Swapping side chains in a minibinder against a BIG2 domain-containing protein

The target was a BIG2 domain-containing protein from Gemmatimonadota.

Target sequence: MTYTFKLARRLASNHRLASLVLLAALGACGGSSPTGSDSTPPPVTATSGWLTVQLATPNSDDGAVQFAVSGPGVDSIRTVSPYSGHAMVAVSGSGHLVVTGSIASGVVARVWVRDVSKASQVTASVRAAAVRNTYGLQDVSAYRALVVR

Starting binder sequence: DKAENKIKLIEYAKKLIEKKMGKKNAGKAYFTFLEQFFEIADKDLTEKELKEEVEKLVKEAIKQ

Backbone model:
């Protein structure tokens, strides 16, 4: 059985050119005053971009912290200097990140999303934390993670 | 659903490690498990195969 859907569509690009793109250029040139009545605003498209993940921890000795991030359009997650990180984004909209280093409260990661206007729907939580040198698991009930535009 | 299954398997693994080792000793094993799990989580495995790999990775992480 061969692939039936690898053909996902990549050739639709040839289809949109029936109408002349030059029409938009000519409209700017035709009259001195715009008539307004036929003007349409350009379509609004989603703007992708980075959101930040901020950690609040009550502890000064965190060496590893696991985060869960979820929300519309979550595409990738990466840590920030000086930390090291490993991430899994299983499906658009969710992922996990492990951050290692001398971790303190503050910005710990960035999340690339397909539409920054939906940032308020993107959430993060702390799933586990371990002490830097002993690797004992910490109680994370007082930890907070916040996603900020 | 695949994402939910992976999340459930992560929590399952954490509980197994904590049960075997106690929370004081579980952290190195758990974070080792996570790194290894992240490497296989995108592979084309069935739910049963992924659970079997998780149990294998837990056993390996505990041996450290």
């Amino acid at each position: 059985m061969t692939y039936t859907f690898k053909l996902a569509r990549r050739l639709a690009s040839n289809h949109r050119l029936a109408s002349l793109v030059l029409l938009a250029a000519l409209g700017a040139c035709g009259g001195s005053s715009p008539t307004g009545s036929d003007s349409t605003p350009p379509p609004v498209t989603a703007t992708s971009g980075w959101l930040t993940v901020q950690l609040a921890t009550p502890n000064s000795d965190d060496g590893a912290v696991q985060f869960a991030v979820s929300g519309p359009g979550v595409d990738s997650i990466r840590t920030v200097s000086p930390y090291s990180g490993h991430a899994m984004v299983a499906v658009s909209g969710s992922g996990h990140l492990v951050v290692t280093g001398s971790i303190a409260s503050g910005v710990v990661a960035r999340v690339w999303v397909r539409d920054v206007s939906k940032a308020s729907q993107v959430t993060a939580s702390v799933r586990a934390a371990a002490v830097r040198n002993t690797y004992g698991l910490q109680d994370v009930s007082a930890y907070r993670a916040l996603v900020v535009r | 659903d695949k994402a939910e299954n992976k999340i459930k398997l992560i929590e399952y693994a954490k509980k197994l490690i904590e049960k075997k080792m106690g929370k004081k000793n579980a952290g190195k094993a758990y974070f080792t498990f996570l790194e290894q799990f992240f490497e296989i989580a995108d592979k084309d495995l069935t739910e049963k195969e992924l659970k079997e790999e998780v149990e294998k990775l837990v056993k390996e992480a505990i041996k450290q």

Every structure and binding outcome described here was predicted by computation, not measured.

The first design changed the binder's glutamate 35 to tyrosine and glutamate 55 to aspartate, and predicted affinity was essentially unchanged. Glu35, on helix 2, had hydrogen-bonded to the target's His86. The tyrosine kept a bond to that residue, now involving backbone, and also reached target Val98, to no evident benefit. Position 55, on helix 3, made no lasting target contact either way. The starting sequence remained the incumbent, the best design so far.

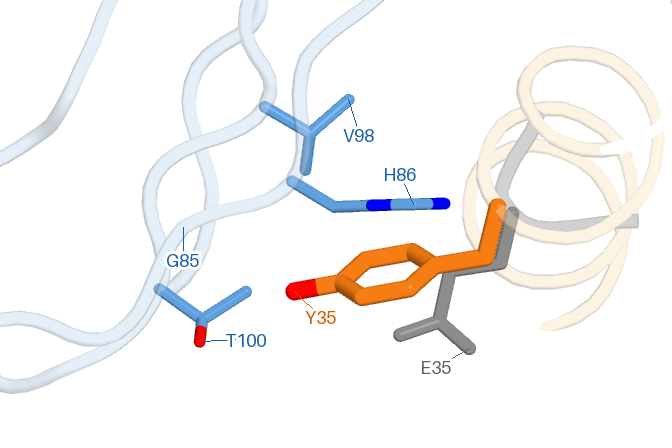
Glutamate 35 to tyrosine near target His86, Val98 and Thr100, with the old side chain gray, the new one orange and target residues blue. Here and below, any dashes link polar atoms that lie close in one sampled model; a bond that most other predictions lack is treated as absent in the text.

Swapping glutamate 11 to methionine and glutamate 18 to arginine, both on helix 1, was predicted to be very harmful. Glu11 had grazed the target's Arg127, and Glu18 had rested against its Leu137. The variant could not be placed reliably on the target, and such modest contacts did not explain the loss.

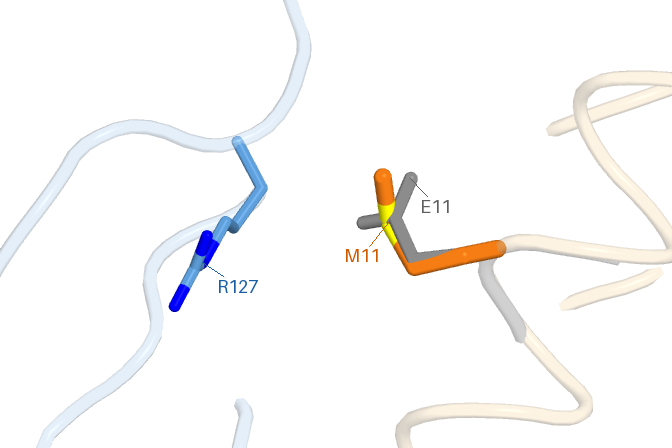
Glutamate 11 to methionine near target Arg127, with the variant laid onto the earlier design's pose.

With phenylalanine 31 to leucine and phenylalanine 38 to lysine, predicted affinity decreased sharply. Both rings had projected from helix 2 onto the target's strands, Phe31 covering Ala64, Val65, Gln66, Val98 and Ala128 to Ala130, and Phe38 covering His86, Ala87, Met88, His96 and Val98. No dependable binding geometry emerged, plausibly because leucine covers less area and lysine brings charge to a largely nonpolar surface.

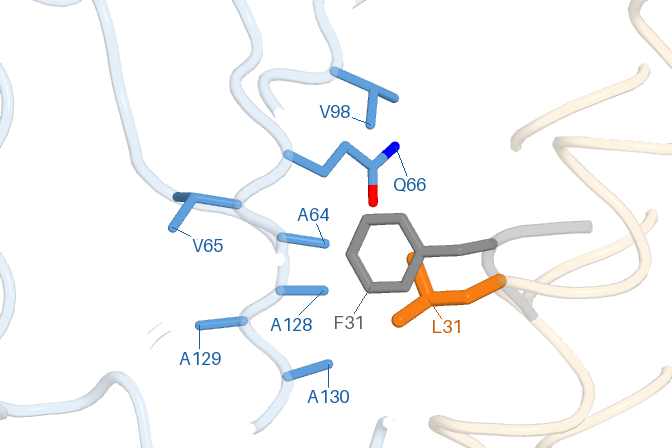
Phenylalanine 31 to leucine among target Ala64, Val65, Gln66, Val98 and Ala128 to Ala130.

Phenylalanine 38 to isoleucine, together with alanine 41 to phenylalanine, was expected to reduce affinity greatly. Ile38 still touched the target's His86 and Ala87 but fell short of Met88, His96 and Val98. Phe41 met only target Met88, as the alanine had. A ring one helical turn away apparently could not replace the one removed.

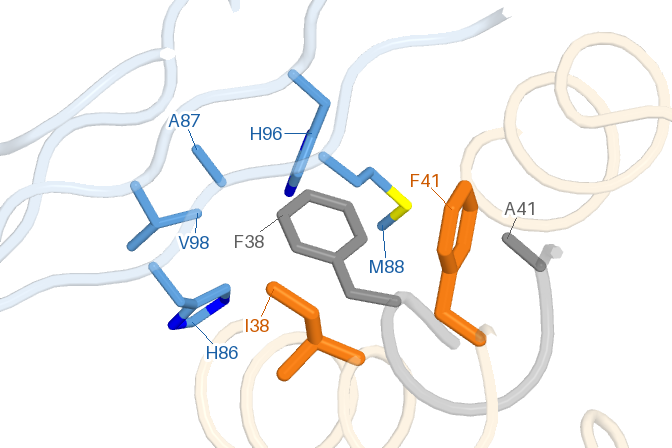
Phenylalanine 38 to isoleucine and alanine 41 to phenylalanine near target His86, Met88, His96 and Val98.

A large decrease in predicted affinity followed phenylalanine 31 to valine and leucine 34 to tryptophan. Val31 left the phenylalanine's site and touched only target Tyr135, while Trp34 met the same target residues as the leucine, Gln66 and Val98. The binder shifted, gaining helix 1 contacts with the target's Met88, Val91 and His96 but losing the hydrogen bond from its own Tyr30 to target Gln66. The redistributed bulk seemed to unseat helix 2.

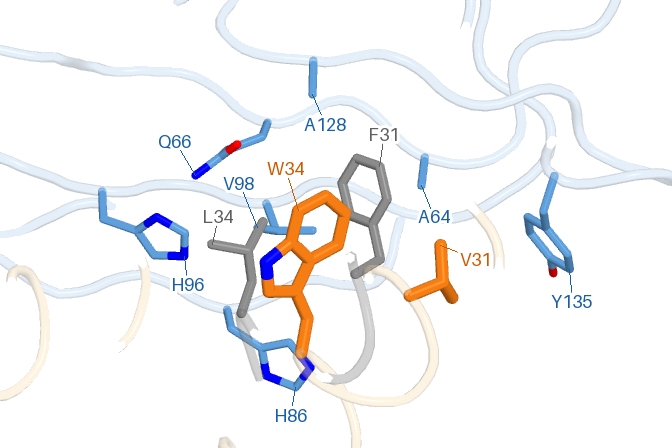
Phenylalanine 31 to valine and leucine 34 to tryptophan near target Ala64, Gln66, Val98 and Tyr135.

Alanine 3 to glutamate with glutamate 52 to lysine was predicted to be harmless, but no improvement. Ala3, near the start of helix 1, had only brushed the target's Ala90 and Ser94. The glutamate lay against Ser94 and hydrogen-bonded to target His96, while position 52 stayed clear of the interface. An exposed hydrogen bond may gain little over bonding to water. Neither swap was kept.

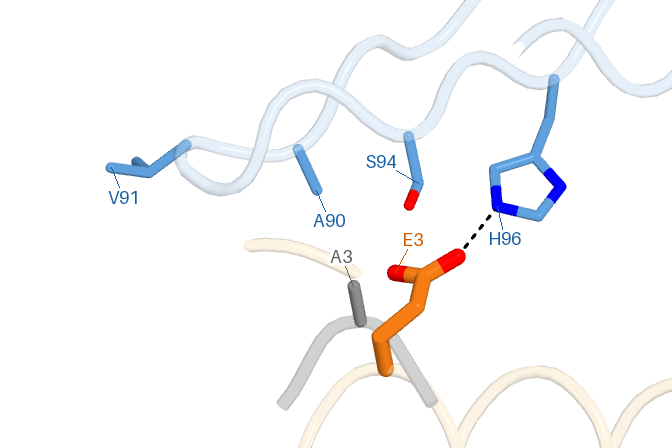
Alanine 3 to glutamate near target Ala90, Val91, Ser94 and His96.

Lysine 28 to leucine and phenylalanine 38 to leucine together brought a steep decrease in predicted affinity. Lys28 had leaned on the target's Tyr135, and Phe38 had spanned the patch between its His86 and Val98. The modelled complex was too uncertain to interpret, so the cost could not be divided between them.

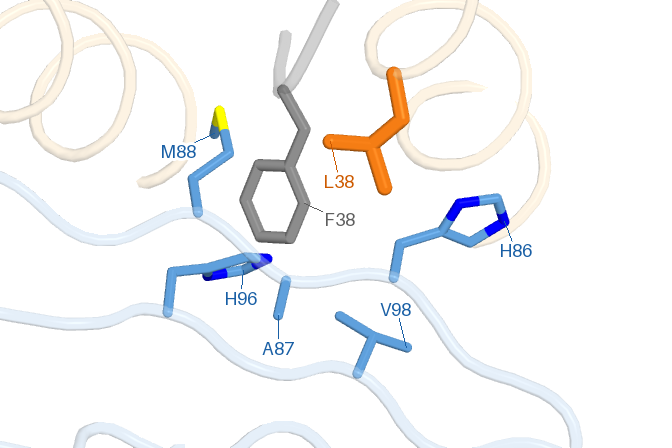
Phenylalanine 38 to leucine beside target His86, Ala87, Met88, His96 and Val98.

Pairing leucine 16 to lysine with phenylalanine 38 to leucine was also expected to reduce affinity severely. Again no trustworthy placement was found. Leu16 had made no persistent target contact, which made the lost ring the obvious suspect, although a charge at 16 might have disturbed the binder's own fold.

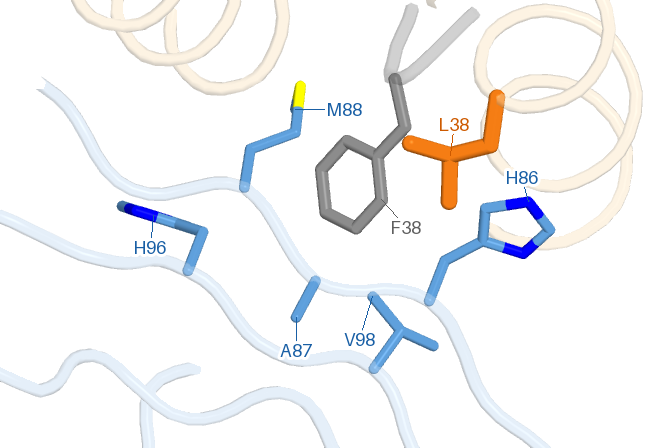
Phenylalanine 38 to leucine at the target patch of His86, Met88, His96 and Val98.

Glutamate 35 to tyrosine, combined with phenylalanine 38 to leucine, was predicted to be strongly harmful. Leu38 retained the target's His86, Met88 and Val98 but lost Ala87 and His96, and Tyr35 moved from target His86 to Thr100. The binder's Tyr30 and Phe31 each lost a contact too. Since Tyr35 had been tolerated earlier, the leucine was the likelier cause.

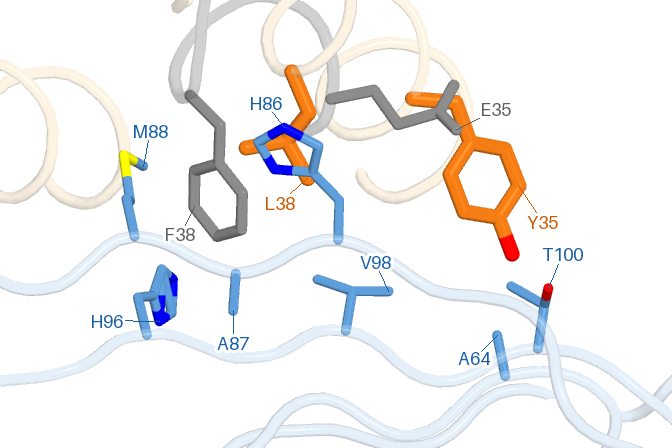
Phenylalanine 38 to leucine and glutamate 35 to tyrosine near target His86, Met88, Val98 and Thr100.

Predicted affinity decreased with lysine 28 to asparagine and glutamate 35 to lysine. Asn28 stayed against the target's Tyr135 and added a backbone-to-backbone hydrogen bond with it. Lys35 still touched target His86 but no longer hydrogen-bonded to it. A positive charge may suit that histidine less well than glutamate or tyrosine did, though the swap was not tested alone.

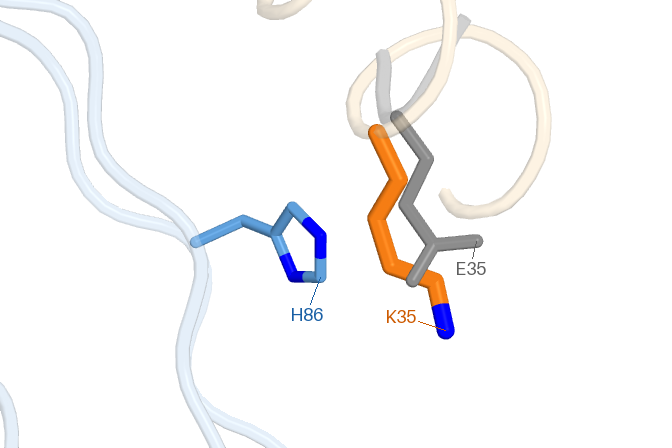
Glutamate 35 to lysine beside target His86.

The design with phenylalanine 31 to leucine and phenylalanine 38 to methionine was expected to reduce affinity drastically. It had no convincing position on the target. Both replacements were hydrophobic, suggesting that the two patches flanking target Val98 needed the breadth and rigidity of a ring as well.

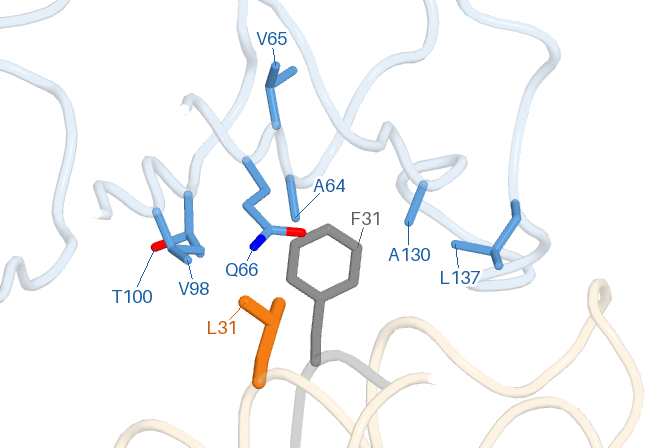
Phenylalanine 31 to leucine near target Ala64, Val65, Gln66, Val98 and Ala130.

Alanine 3 to arginine with lysine 23 to glutamate was predicted to be harmful. Arg3 merely skimmed the target's Ala90 and Ser92, where the alanine had skimmed Ala90 and Ser94. Position 23, in the loop before helix 2, remained at the fringe of target Leu137. These faint contacts offered no clear explanation.

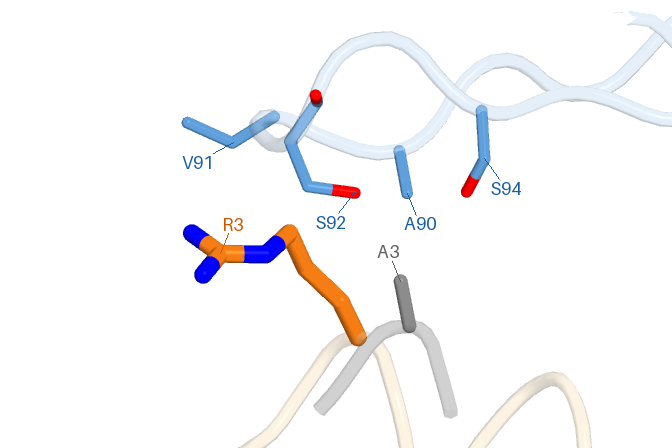
Alanine 3 to arginine near target Ala90, Val91, Ser92 and Ser94.

For glutamate 11 to leucine and lysine 28 to arginine, predicted affinity decreased greatly. The original residues had lain near the target's Arg127 and against its Tyr135, respectively, and the variant's contacts could not be established. Both designs making position 11 hydrophobic had fared poorly, hinting that its charge mattered, but each carried a second swap.

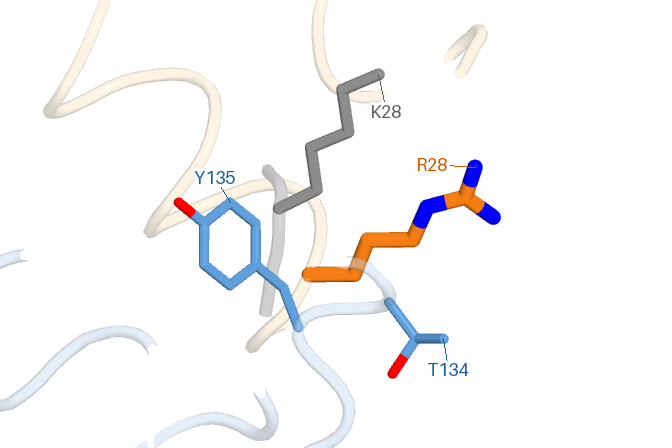
Lysine 28 to arginine beside target Thr134 and Tyr135.

Alanine 26 to glutamine and phenylalanine 31 to leucine were predicted to be highly harmful together. The binder's placement was again unresolved. Ala26 had scarcely reached the target's Leu137, whereas Phe31 had lain broadly over its strands, so losing the ring was the more plausible cause.

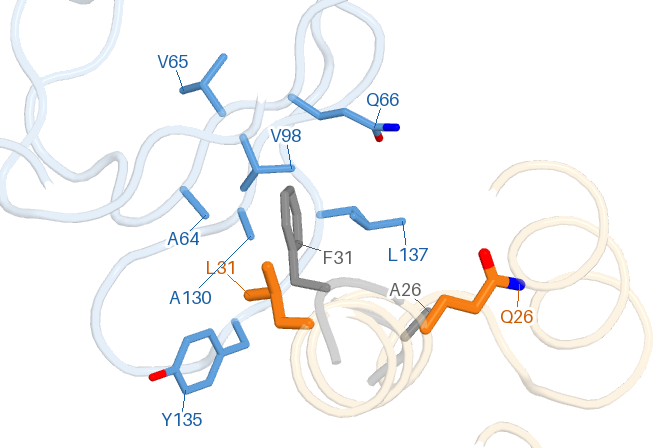
Phenylalanine 31 to leucine and alanine 26 to glutamine near target Ala64, Val98, Ala130 and Leu137.

With alanine 3 to aspartate and aspartate 42 to asparagine, predicted affinity increased. Asp3 hydrogen-bonded to the target's Ser92 and Ser94, whose hydroxyls suit a short carboxylate. Asp42, in the loop after helix 2, had only grazed target Val89, but the asparagine, whose amide can donate hydrogen bonds, bonded to that residue's backbone and nestled against target Met88. Either swap could have supplied the gain, and both entered the new incumbent.

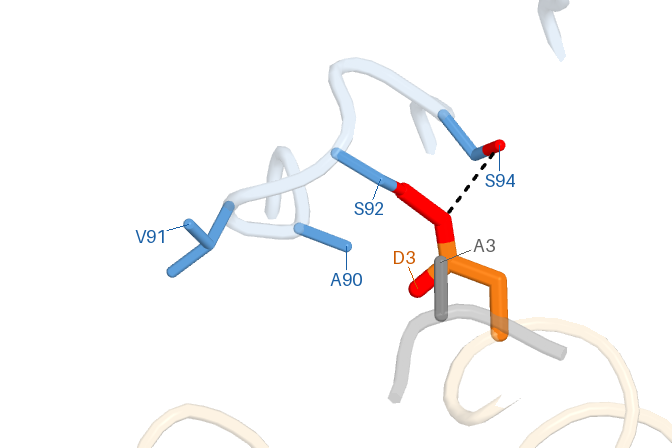
Alanine 3 to aspartate near target Ala90, Val91, Ser92 and Ser94.

On this background, glutamate 35 to tyrosine with phenylalanine 38 to leucine was expected to reduce affinity substantially. Tyr35 spread from the target's His86 to Gly85, Val98 and Thr100, and hydrogen-bonded to the histidine. Leu38, however, gave up target Ala87, Met88 and His96. Extra contact at 35 apparently could not make up for thinner coverage at 38.

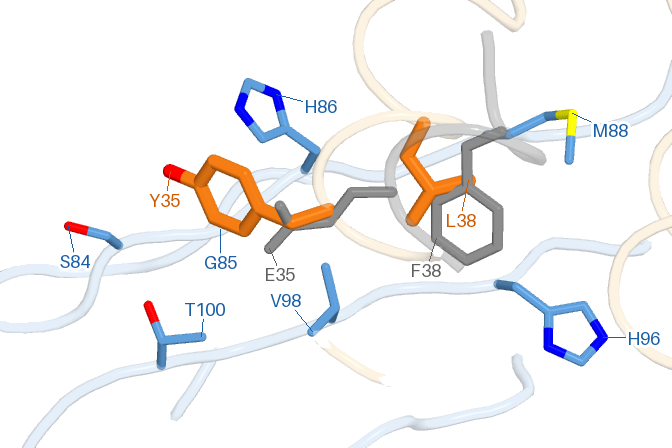
Phenylalanine 38 to leucine and glutamate 35 to tyrosine near target His86, Met88, His96, Val98 and Thr100.

Alanine 13 to glycine with lysine 23 to tryptophan was predicted to be helpful. Position 13 had no regular target contact before or after. Lys23 had by now formed a backbone-to-backbone hydrogen bond with target Leu137, and tryptophan instead settled against that leucine, a natural partner for a large nonpolar ring. The binder's Ile10 gained target His96, and Asp3 traded its bond to target Ser92 for one to the backbone of Val91. Binder Glu18 and Gly27 lost their contacts with target Leu137 and Tyr135, respectively. The tryptophan was the likelier contributor, though never isolated, and both swaps passed into the incumbent.

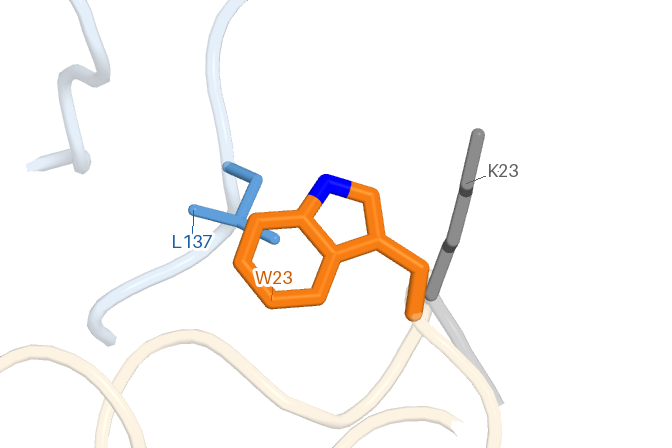
Lysine 23 to tryptophan beside target Leu137, with the old binder laid onto the new pose.

Leucine 16 to lysine with glutamate 35 to tyrosine produced a large decrease in predicted affinity. Tyr35 kept contact with the target's His86 and added a backbone hydrogen bond, but the binder's Glu39 lost its bond to that histidine and its Phe37 left target Met88. Lys16, like the leucine, stayed off the target. Given the earlier tolerance of Tyr35, the lysine may have upset the binder's internal packing, although the tyrosine could have behaved differently on this background.

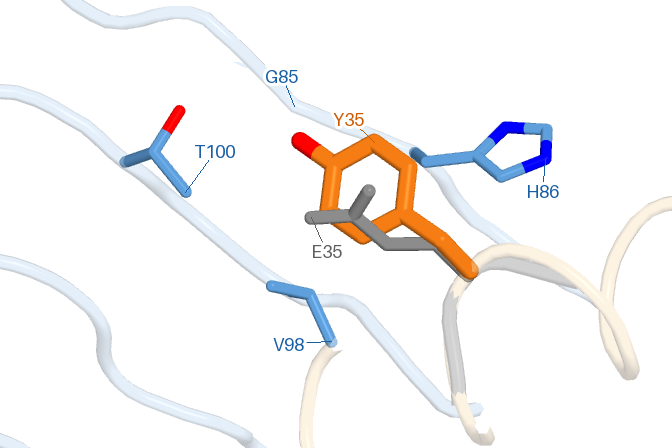
Glutamate 35 to tyrosine near target His86, Val98 and Thr100, with the old binder laid onto the new pose.

The best design overall carried alanine 3 to aspartate, alanine 13 to glycine, lysine 23 to tryptophan and aspartate 42 to asparagine. Its predicted affinity was far higher than the starting design's, and its interface was modelled with confidence.

Final binder sequence: DKDENKIKLIEYGKKLIEKKMGWKNAGKAYFTFLEQFFEIANKDLTEKELKEEVEKLVKEAIKQ

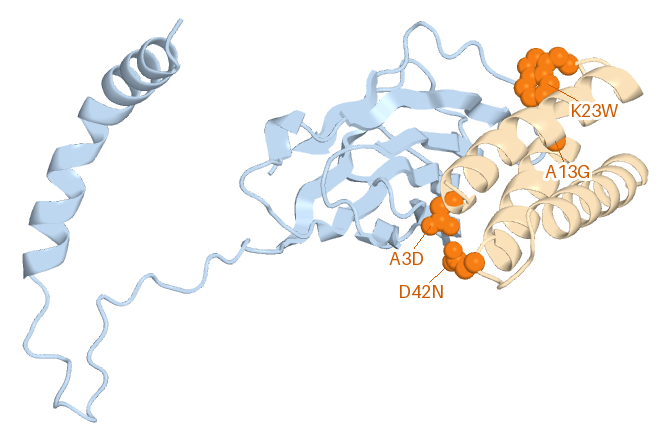
The whole final complex, with the target pale blue, the binder pale orange and side chains that differ from the start as orange spheres.

For this target, the predictions favored a helix presenting phenylalanines at 31 and 38, the first over target Ala64 to Gln66 and Ala128 to Ala130, the second over His86 to Met88 and His96 to Val98. The binder's Tyr30 and Leu34 supported them at target Gln66, as did Glu35 and Glu39 at His86, while Ile7, Ile10, Phe37 and Ala41 surrounded target Met88. The gains came with changes around this core: a short acid at 3 and an amide at 42 for hydrogen bonding along target Val89 to Ser94, and a large aromatic at 23 against target Leu137.

Above all, the predictions argued against replacing either phenylalanine with a nonaromatic residue, even a hydrophobic one or with added bulk nearby. More tentatively, since swaps always came in pairs, they favored keeping Glu11, Leu16 and Lys28, the last against target Tyr135, and avoiding positive charge at binder positions 3 and 35.